Nanobody design against a Bacillus cereus Y domain protein

The binder covered a strand face bearing exposed aromatic side chains, along with an adjoining polar loop, on a two component regulator three Y domain-containing protein from Bacillus cereus. All structures and outcomes here were computed, and none came from experiment.

Target sequence: MSVYAKDADSKAQQESMKTNIFQVKTSEKVTSVDITRDIETPKVGQGITFTGKAEGSSQPVYQFWVKEDGKWRMAQDYSKTNVFKYTLNKNGEYNVSVYAKDADSKAQQESMKVQVLTIR

Starting nanobody: EVQLQASGGGFVQPGGSLRLSCAASGYDFKDYASGWFRQAPGKEREFVSAISDSSGGSTYYADSVKGRFTISRDNSKNTVYLQMNSLRAEDTATYYCAPLRRLFPDGDVIVYDYWGQGTQVTVSS

In silico complex, binder last:
Amino acid sequence: MSVYAKDADSKAQQESMKTNIFQVKTSEKVTSVDITRDIETPKVGQGITFTGKAEGSSQPVYQFWVKEDGKWRMAQDYSKTNVFKYTLNKNGEYNVSVYAKDADSKAQQESMKVQVLTIR
Amino acid sequence: EVQLQASGGGFVQPGGSLRLSCAASGYDFKDYASGWFRQAPGKEREFVSAISDSSGGSTYYADSVKGRFTISRDNSKNTVYLQMNSLRAEDTATYYCAPLRRLFPDGDVIVYDYWGQGTQVTVSS
């Protein structure tokens, strides 16, 4: 079942959304993104490094989200940094997703990928 | 000004079909994911379906509507649609559309707080 949440910062996001109407976009596009991790079977308390890799753009930017205890949060907002480090604090199932787009793109994303991992 | 006009609701018997439309203006529609939501009297507004922005091509559905409802979009008309088939009494609600800030791979969403008046769907024998 999908979970619906309202954006707590919605007024600021509404004004950003309106501003985007007046910009002309002629950028490259990301055609795919992949996500890998350095530890296949992590344990509680262990730091994991996730790496995103986009194709199709010479200037990709990456955004990382994590799902913990059934709730998504933004872990790392759009930037050129394609590496996200995360420490798992309890057993359970986690989702880590990466979204990628060209730095000049006004789209919410151009590609995305998710990893699911279980800590026992 | 961001505006969202949902239409196409009405009265229909169980098993019937309706097609909802939501015309968007005041923002660059093609760059945003869109969602349909519904609210029955006395209940919280709930997620129905989502479609990614023009670069994505992904669609998502609440379990209660999978296989019966189909979301689509026409960026040339700034419009998102919801085709509702095999309607049931439990589908009775006011249906709203909204742009999404984030659409997740599992179908979860974060919605911008823009809501039009919605369109009423009533399914009754």

Numbering is sequential along each chain, not an antibody scheme. Each variant was compared with the template, the best design up to that point. All mutations were in the binder.

The first variant combined Asp31Pro in CDR1 with Phe104Tyr in CDR3. Asp31 had rested against target Lys106 and Ala107, and Phe104 against target Trp65 and Trp72. It underperformed badly in silico. No reliable pose emerged; a stiffened CDR1 or a hydroxyl among the tryptophans may have been responsible.

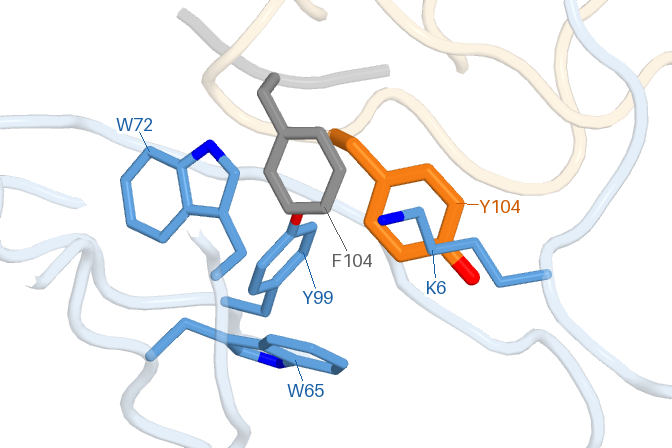
Phe104Tyr near target Trp65, Trp72 and Tyr99, with the old side chain gray, the new one orange and target residues blue. In every panel, a dashed line is a polar contact in that particular model; the discussion ignores those that don't recur across predictions.

Asp53Tyr and Leu103Gly came next. Asp53, in CDR2, had grazed target residues 107–109, while the Leu103 backbone hydrogen-bonded to target Tyr99. The pair ranked worse. The model could not place it confidently, and glycine may have loosened CDR3.

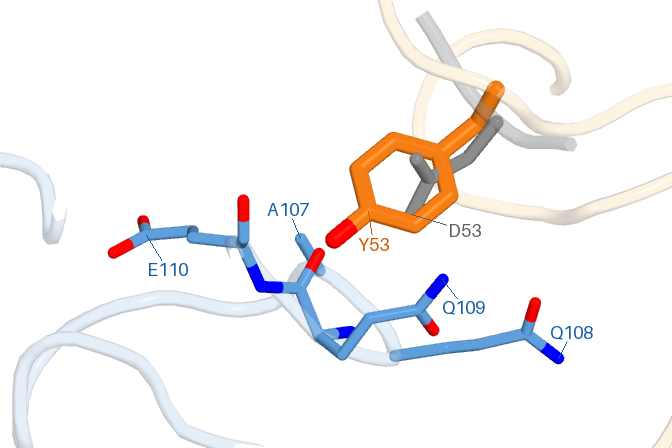
Asp53Tyr beside target Ala107, Gln108 and Gln109.

Leu103Tyr changed the same CDR3 position, together with Asp108Val. Binder Asp108 had formed a salt bridge with target Lys67 and hydrogen bonds to target Trp72 and Val3. Predicted affinity was much lower. The pose was uncertain, but valine could supply none of the carboxylate's bonds, a plausible cost.

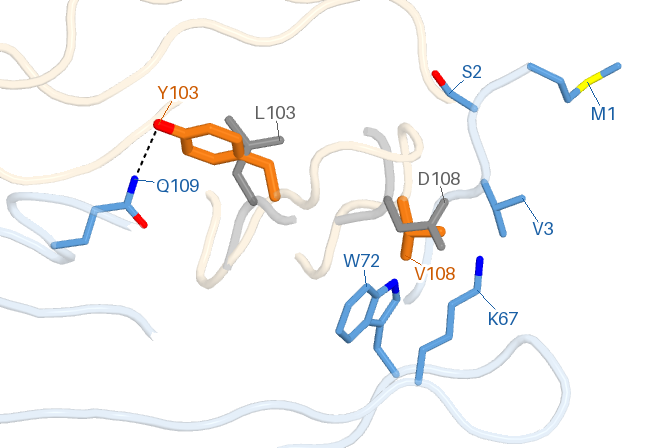
Asp108Val and Leu103Tyr with target Val3, Lys67, Trp72 and Gln109.

Asp106Leu and Tyr112Phe altered two other CDR3 residues. Asp106 had also bonded to target Lys67 and Trp72, and Tyr112 lay against target Gln13 and Met17. The combination was predicted to be harmful. It gave no dependable pose, perhaps because leucine could not pair with the lysine.

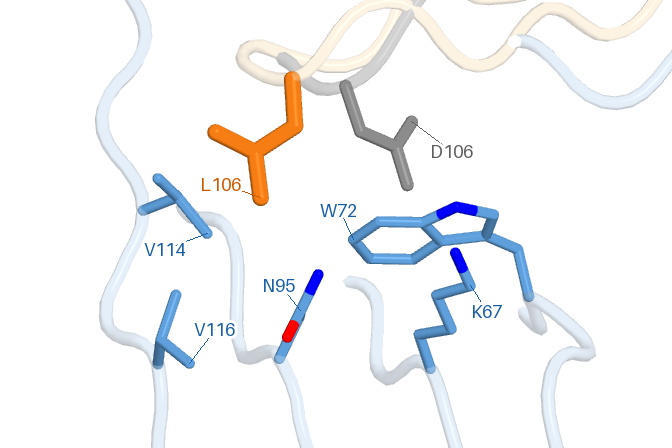
Asp106Leu near target Lys67, Trp72 and Val114.

Gly56Asp changed a CDR2 residue with no lasting target contact, and Leu103Ile revisited the residue bonded to target Tyr99. This variant outperformed the template in silico and replaced it. Ile103 kept the backbone bond and Asp56 found no steady partner, so the contacts did not explain the gain.

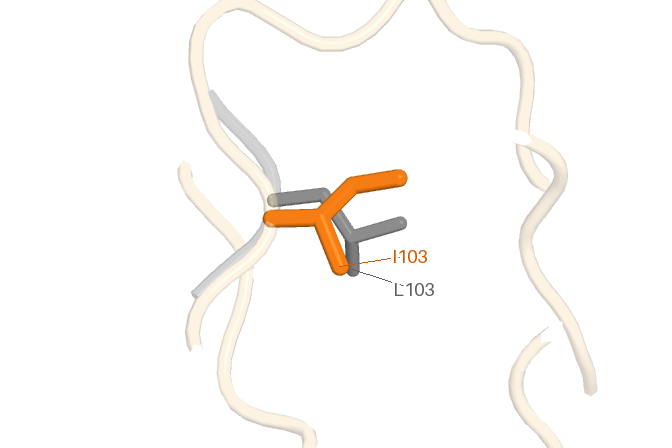
Leu103Ile, with no target residue close enough to be drawn.

Ser52His and Pro105Ile followed. Ser52, in CDR2, had hydrogen-bonded to target Gln109, and Pro105, in CDR3, had nestled against target Trp72, Met112 and Val114. The mutations were predicted to destabilize the complex. Both new side chains only brushed the target, and binder Ile103 lost its backbone bond, suggesting that the larger residues fitted poorly.

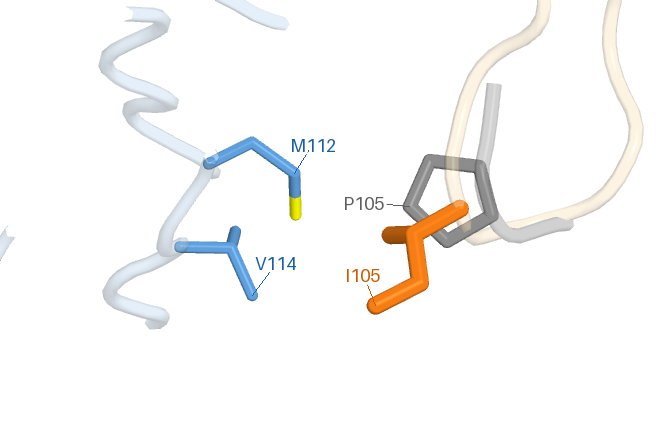
Pro105Ile beside target Met112 and Val114.

Tyr32Asn in CDR1 was paired with Asp53Pro. In the template, Tyr32 leaned on target Gln108 and Asp53 hydrogen-bonded to that residue's backbone. The variant ranked far better and became the template. Asn32 both touched and hydrogen-bonded to Gln108, Pro53 packed against target Gln108 and Gln109, and binder Ser55 gained a backbone bond to target Lys29. A compact amide and a rigid ring probably suited this loop, though their shares could not be separated.

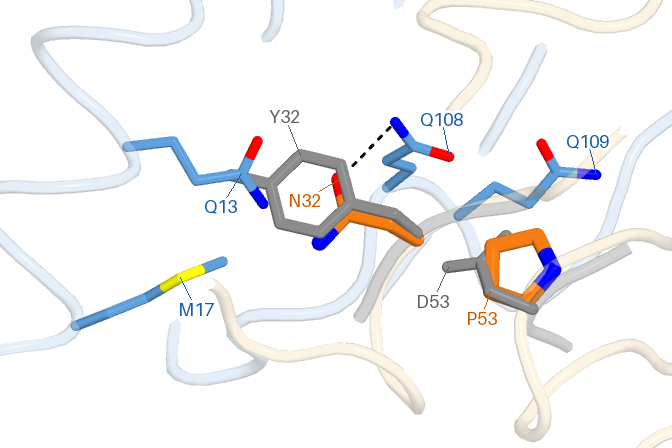
Asp53Pro and Tyr32Asn with target Gln108 and Gln109.

Pro53Asp and Asp56Gly restored two original residues. Pro53 had covered the two target glutamines, and Asp56 by now hydrogen-bonded to target Gln109 and touched Glu110. Predicted affinity was sharply lower. Asp53 bonded to the target Gln108 backbone and touched Ala107, but Gly56 held nothing steadily, and binder Asp31 and Asn32 lost contacts. The CDR2 residues apparently helped seat CDR1 as well.

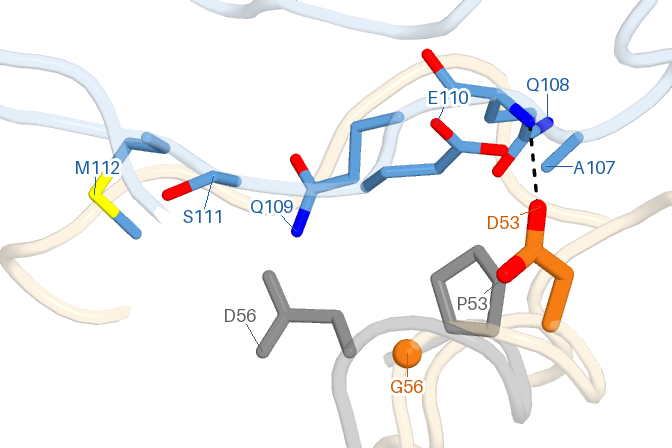
Pro53Asp and Asp56Gly along target Ala107, Gln108, Gln109 and Glu110.

Asp28Tyr changed a CDR1 residue with no steady contact, while Pro105Leu replaced the ring lying against target Trp72, Ser97, Met112 and Val114. The result ranked worse. Tyr28 stayed unengaged, the pose shifted, and Leu105 lay on target Met112, Lys113 and Val114, away from Trp72. As with isoleucine, a hydrophobic side chain seemed unable to stand in for proline's shape.

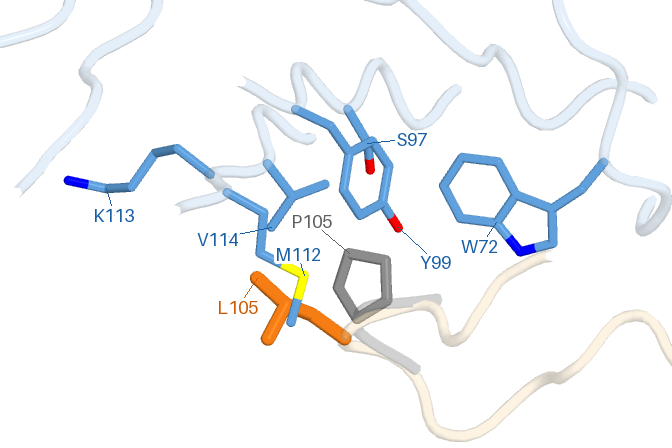
Pro105Leu among target Trp72, Ser97, Met112 and Val114.

Asp28Glu tested the unengaged position again, alongside Leu100Tyr in CDR3, where the backbone had hydrogen-bonded to target Gln108. This variant underperformed in silico. Tyr100 kept the bond and Glu28 remained without a partner, leaving the decline unexplained by contacts.

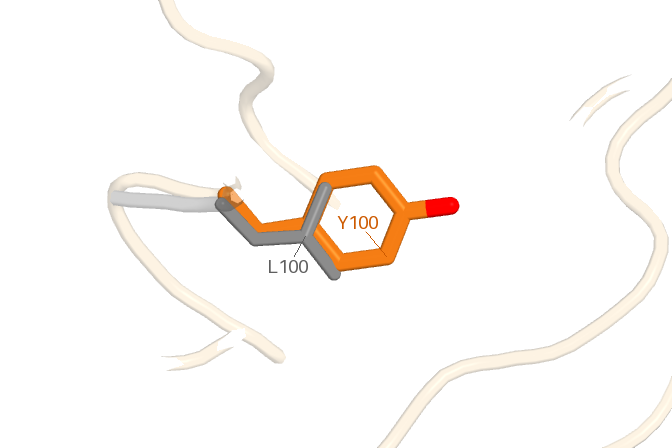
Leu100Tyr, with no target residue near enough to be drawn.

Leu100Thr came with Arg102Lys. Beyond Leu100's backbone bond, Arg102 had lain on target Trp65 and Tyr99 while hydrogen-bonding to target Gln63, Gln109 and the Gln108 backbone. The pair was predicted to be harmful. Thr100 kept its bond, and Lys102 retained the aromatic contacts and Gln63 but lost both loop bonds. A single amine probably could not match the reach of arginine's branched guanidinium.

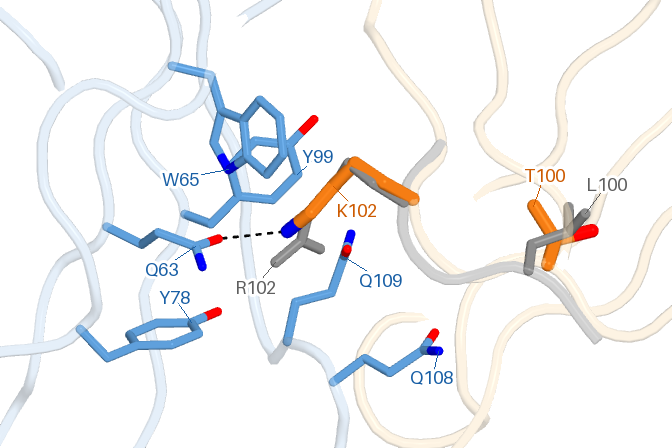
Arg102Lys and Leu100Thr with target Gln63, Trp65, Tyr99, Gln108 and Gln109.

Gly107Trp and Tyr112Val both fell in CDR3. Gly107 had no steady contact, and Tyr112 now only skimmed target Gln108. The variant ranked far worse. No trustworthy pose was found; these residues may have supported the shape of CDR3 despite touching so little of the target.

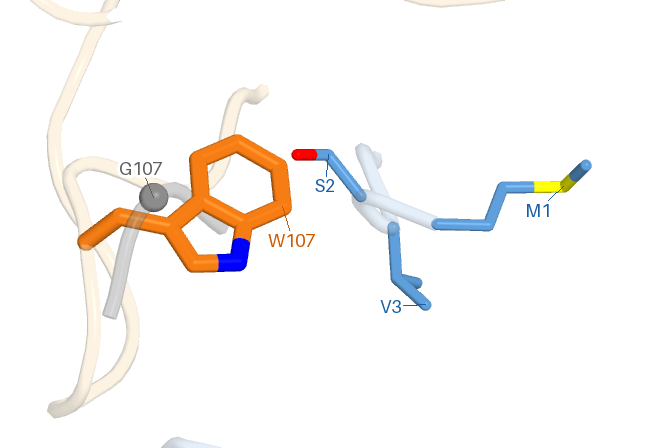
Gly107Trp near target Met1, Ser2 and Val3.

Ala33Ile in CDR1 was combined with Ser55Lys in CDR2. The Ala33 backbone had bonded to target Gln108, while Ser55 bonded to target Lys29 and the Gln109 backbone and touched Glu110. The mutations were predicted to destabilize the complex severely. Ile33 added packing on Gln108 and Lys55 formed a salt bridge with Glu110, but the bonds from position 55 to Gln109 and from binder Asn32 to Gln108 disappeared. Extra bulk may have disturbed a close polar fit.

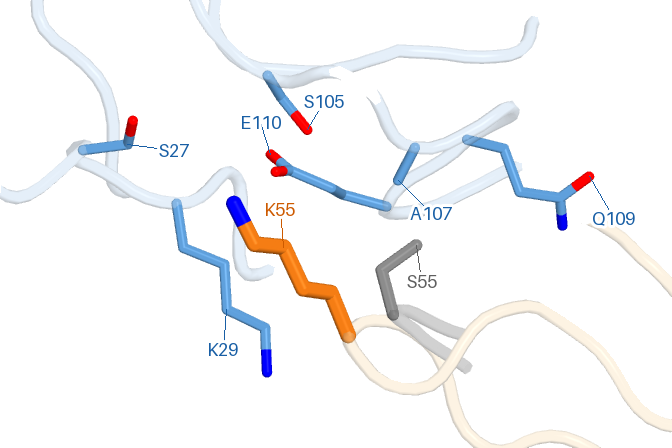
Ser55Lys near target Lys29, Gln109 and Glu110.

Asp56Asn and Arg102Gln neutralized two residues that had both hydrogen-bonded to target Gln109. Predicted affinity was lower. Asn56 had no stable contact, and Gln102, like lysine earlier, kept target Gln63, Trp65 and Tyr99 but released the loop. Binder Ser55 also lost its hydrogen bonds, suggesting that the contacts around this loop depended on one another.

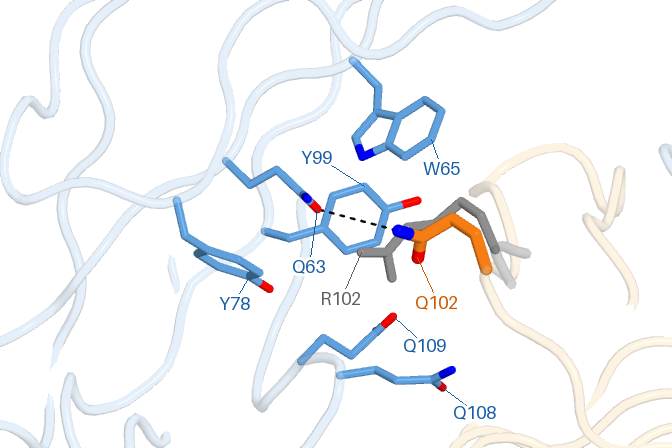
Arg102Gln with target Gln63, Trp65, Tyr99, Gln108 and Gln109.

Ser55Asp and Asp106Glu changed the serine beside target Glu110 and the aspartate bonded to target Lys67 and Trp72. The variant underperformed in silico. Asp55 touched target Lys29 but placed a negative charge near Glu110, while Glu106 made no lasting contact and binder Pro105 slipped off target Trp72 and Ser97. Repulsion and an overlong side chain could each have contributed.

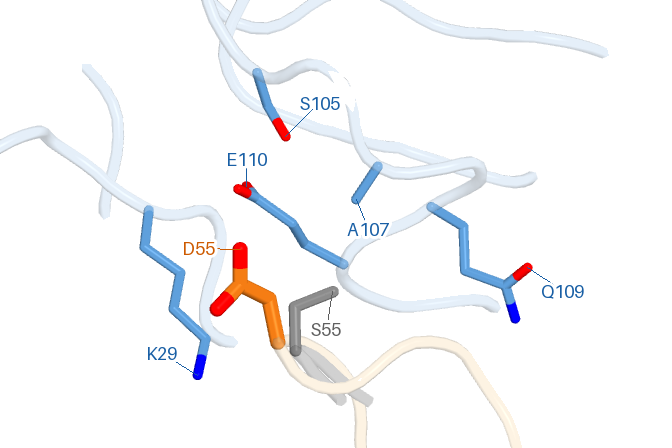
Ser55Asp between target Lys29, Gln109 and Glu110.

The best design carried Tyr32Asn, Asp53Pro, Gly56Asp and Leu103Ile. It ranked far better than the start and had a confidently predicted interface.

Final nanobody: EVQLQASGGGFVQPGGSLRLSCAASGYDFKDNASGWFRQAPGKEREFVSAISPSSDGSTYYADSVKGRFTISRDNSKNTVYLQMNSLRAEDTATYYCAPLRRIFPDGDVIVYDYWGQGTQVTVSS

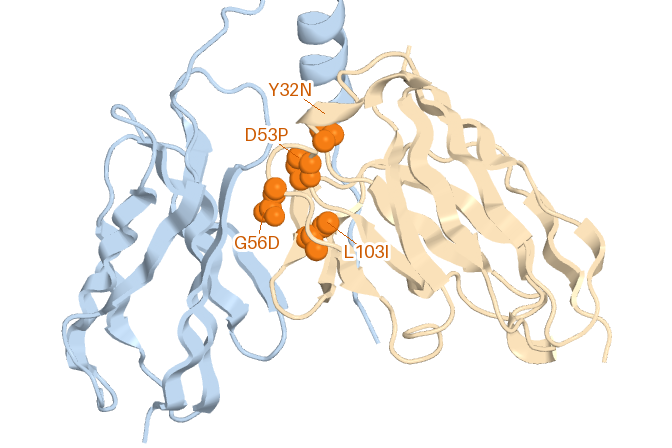
The final complex, with the target pale blue, the binder pale orange and side chains that differ from the start as orange spheres.

The predictions favored a binder that gripped two neighboring patches, although paired mutations left each single preference an inference. At the target's Gln108–Glu110 loop, they favored compact binder residues: Asn32, Ser55 and Asp56 for hydrogen bonds, Pro53 for packing, and backbone bonds from Asp31, Ala33 and Leu100. Binder Arg102 tied that loop to the strand face.

On that face, the favored arrangement put binder Phe104 on target Trp65 and Trp72, Pro105 against target Trp72, Met112 and Val114, and two short carboxylates, Asp106 and Asp108, on target Lys67. The predictions argued against added bulk at binder positions 33, 52 and 107, either charge at 55, replacing Arg102 or Pro105, and removing or lengthening the carboxylates that met Lys67.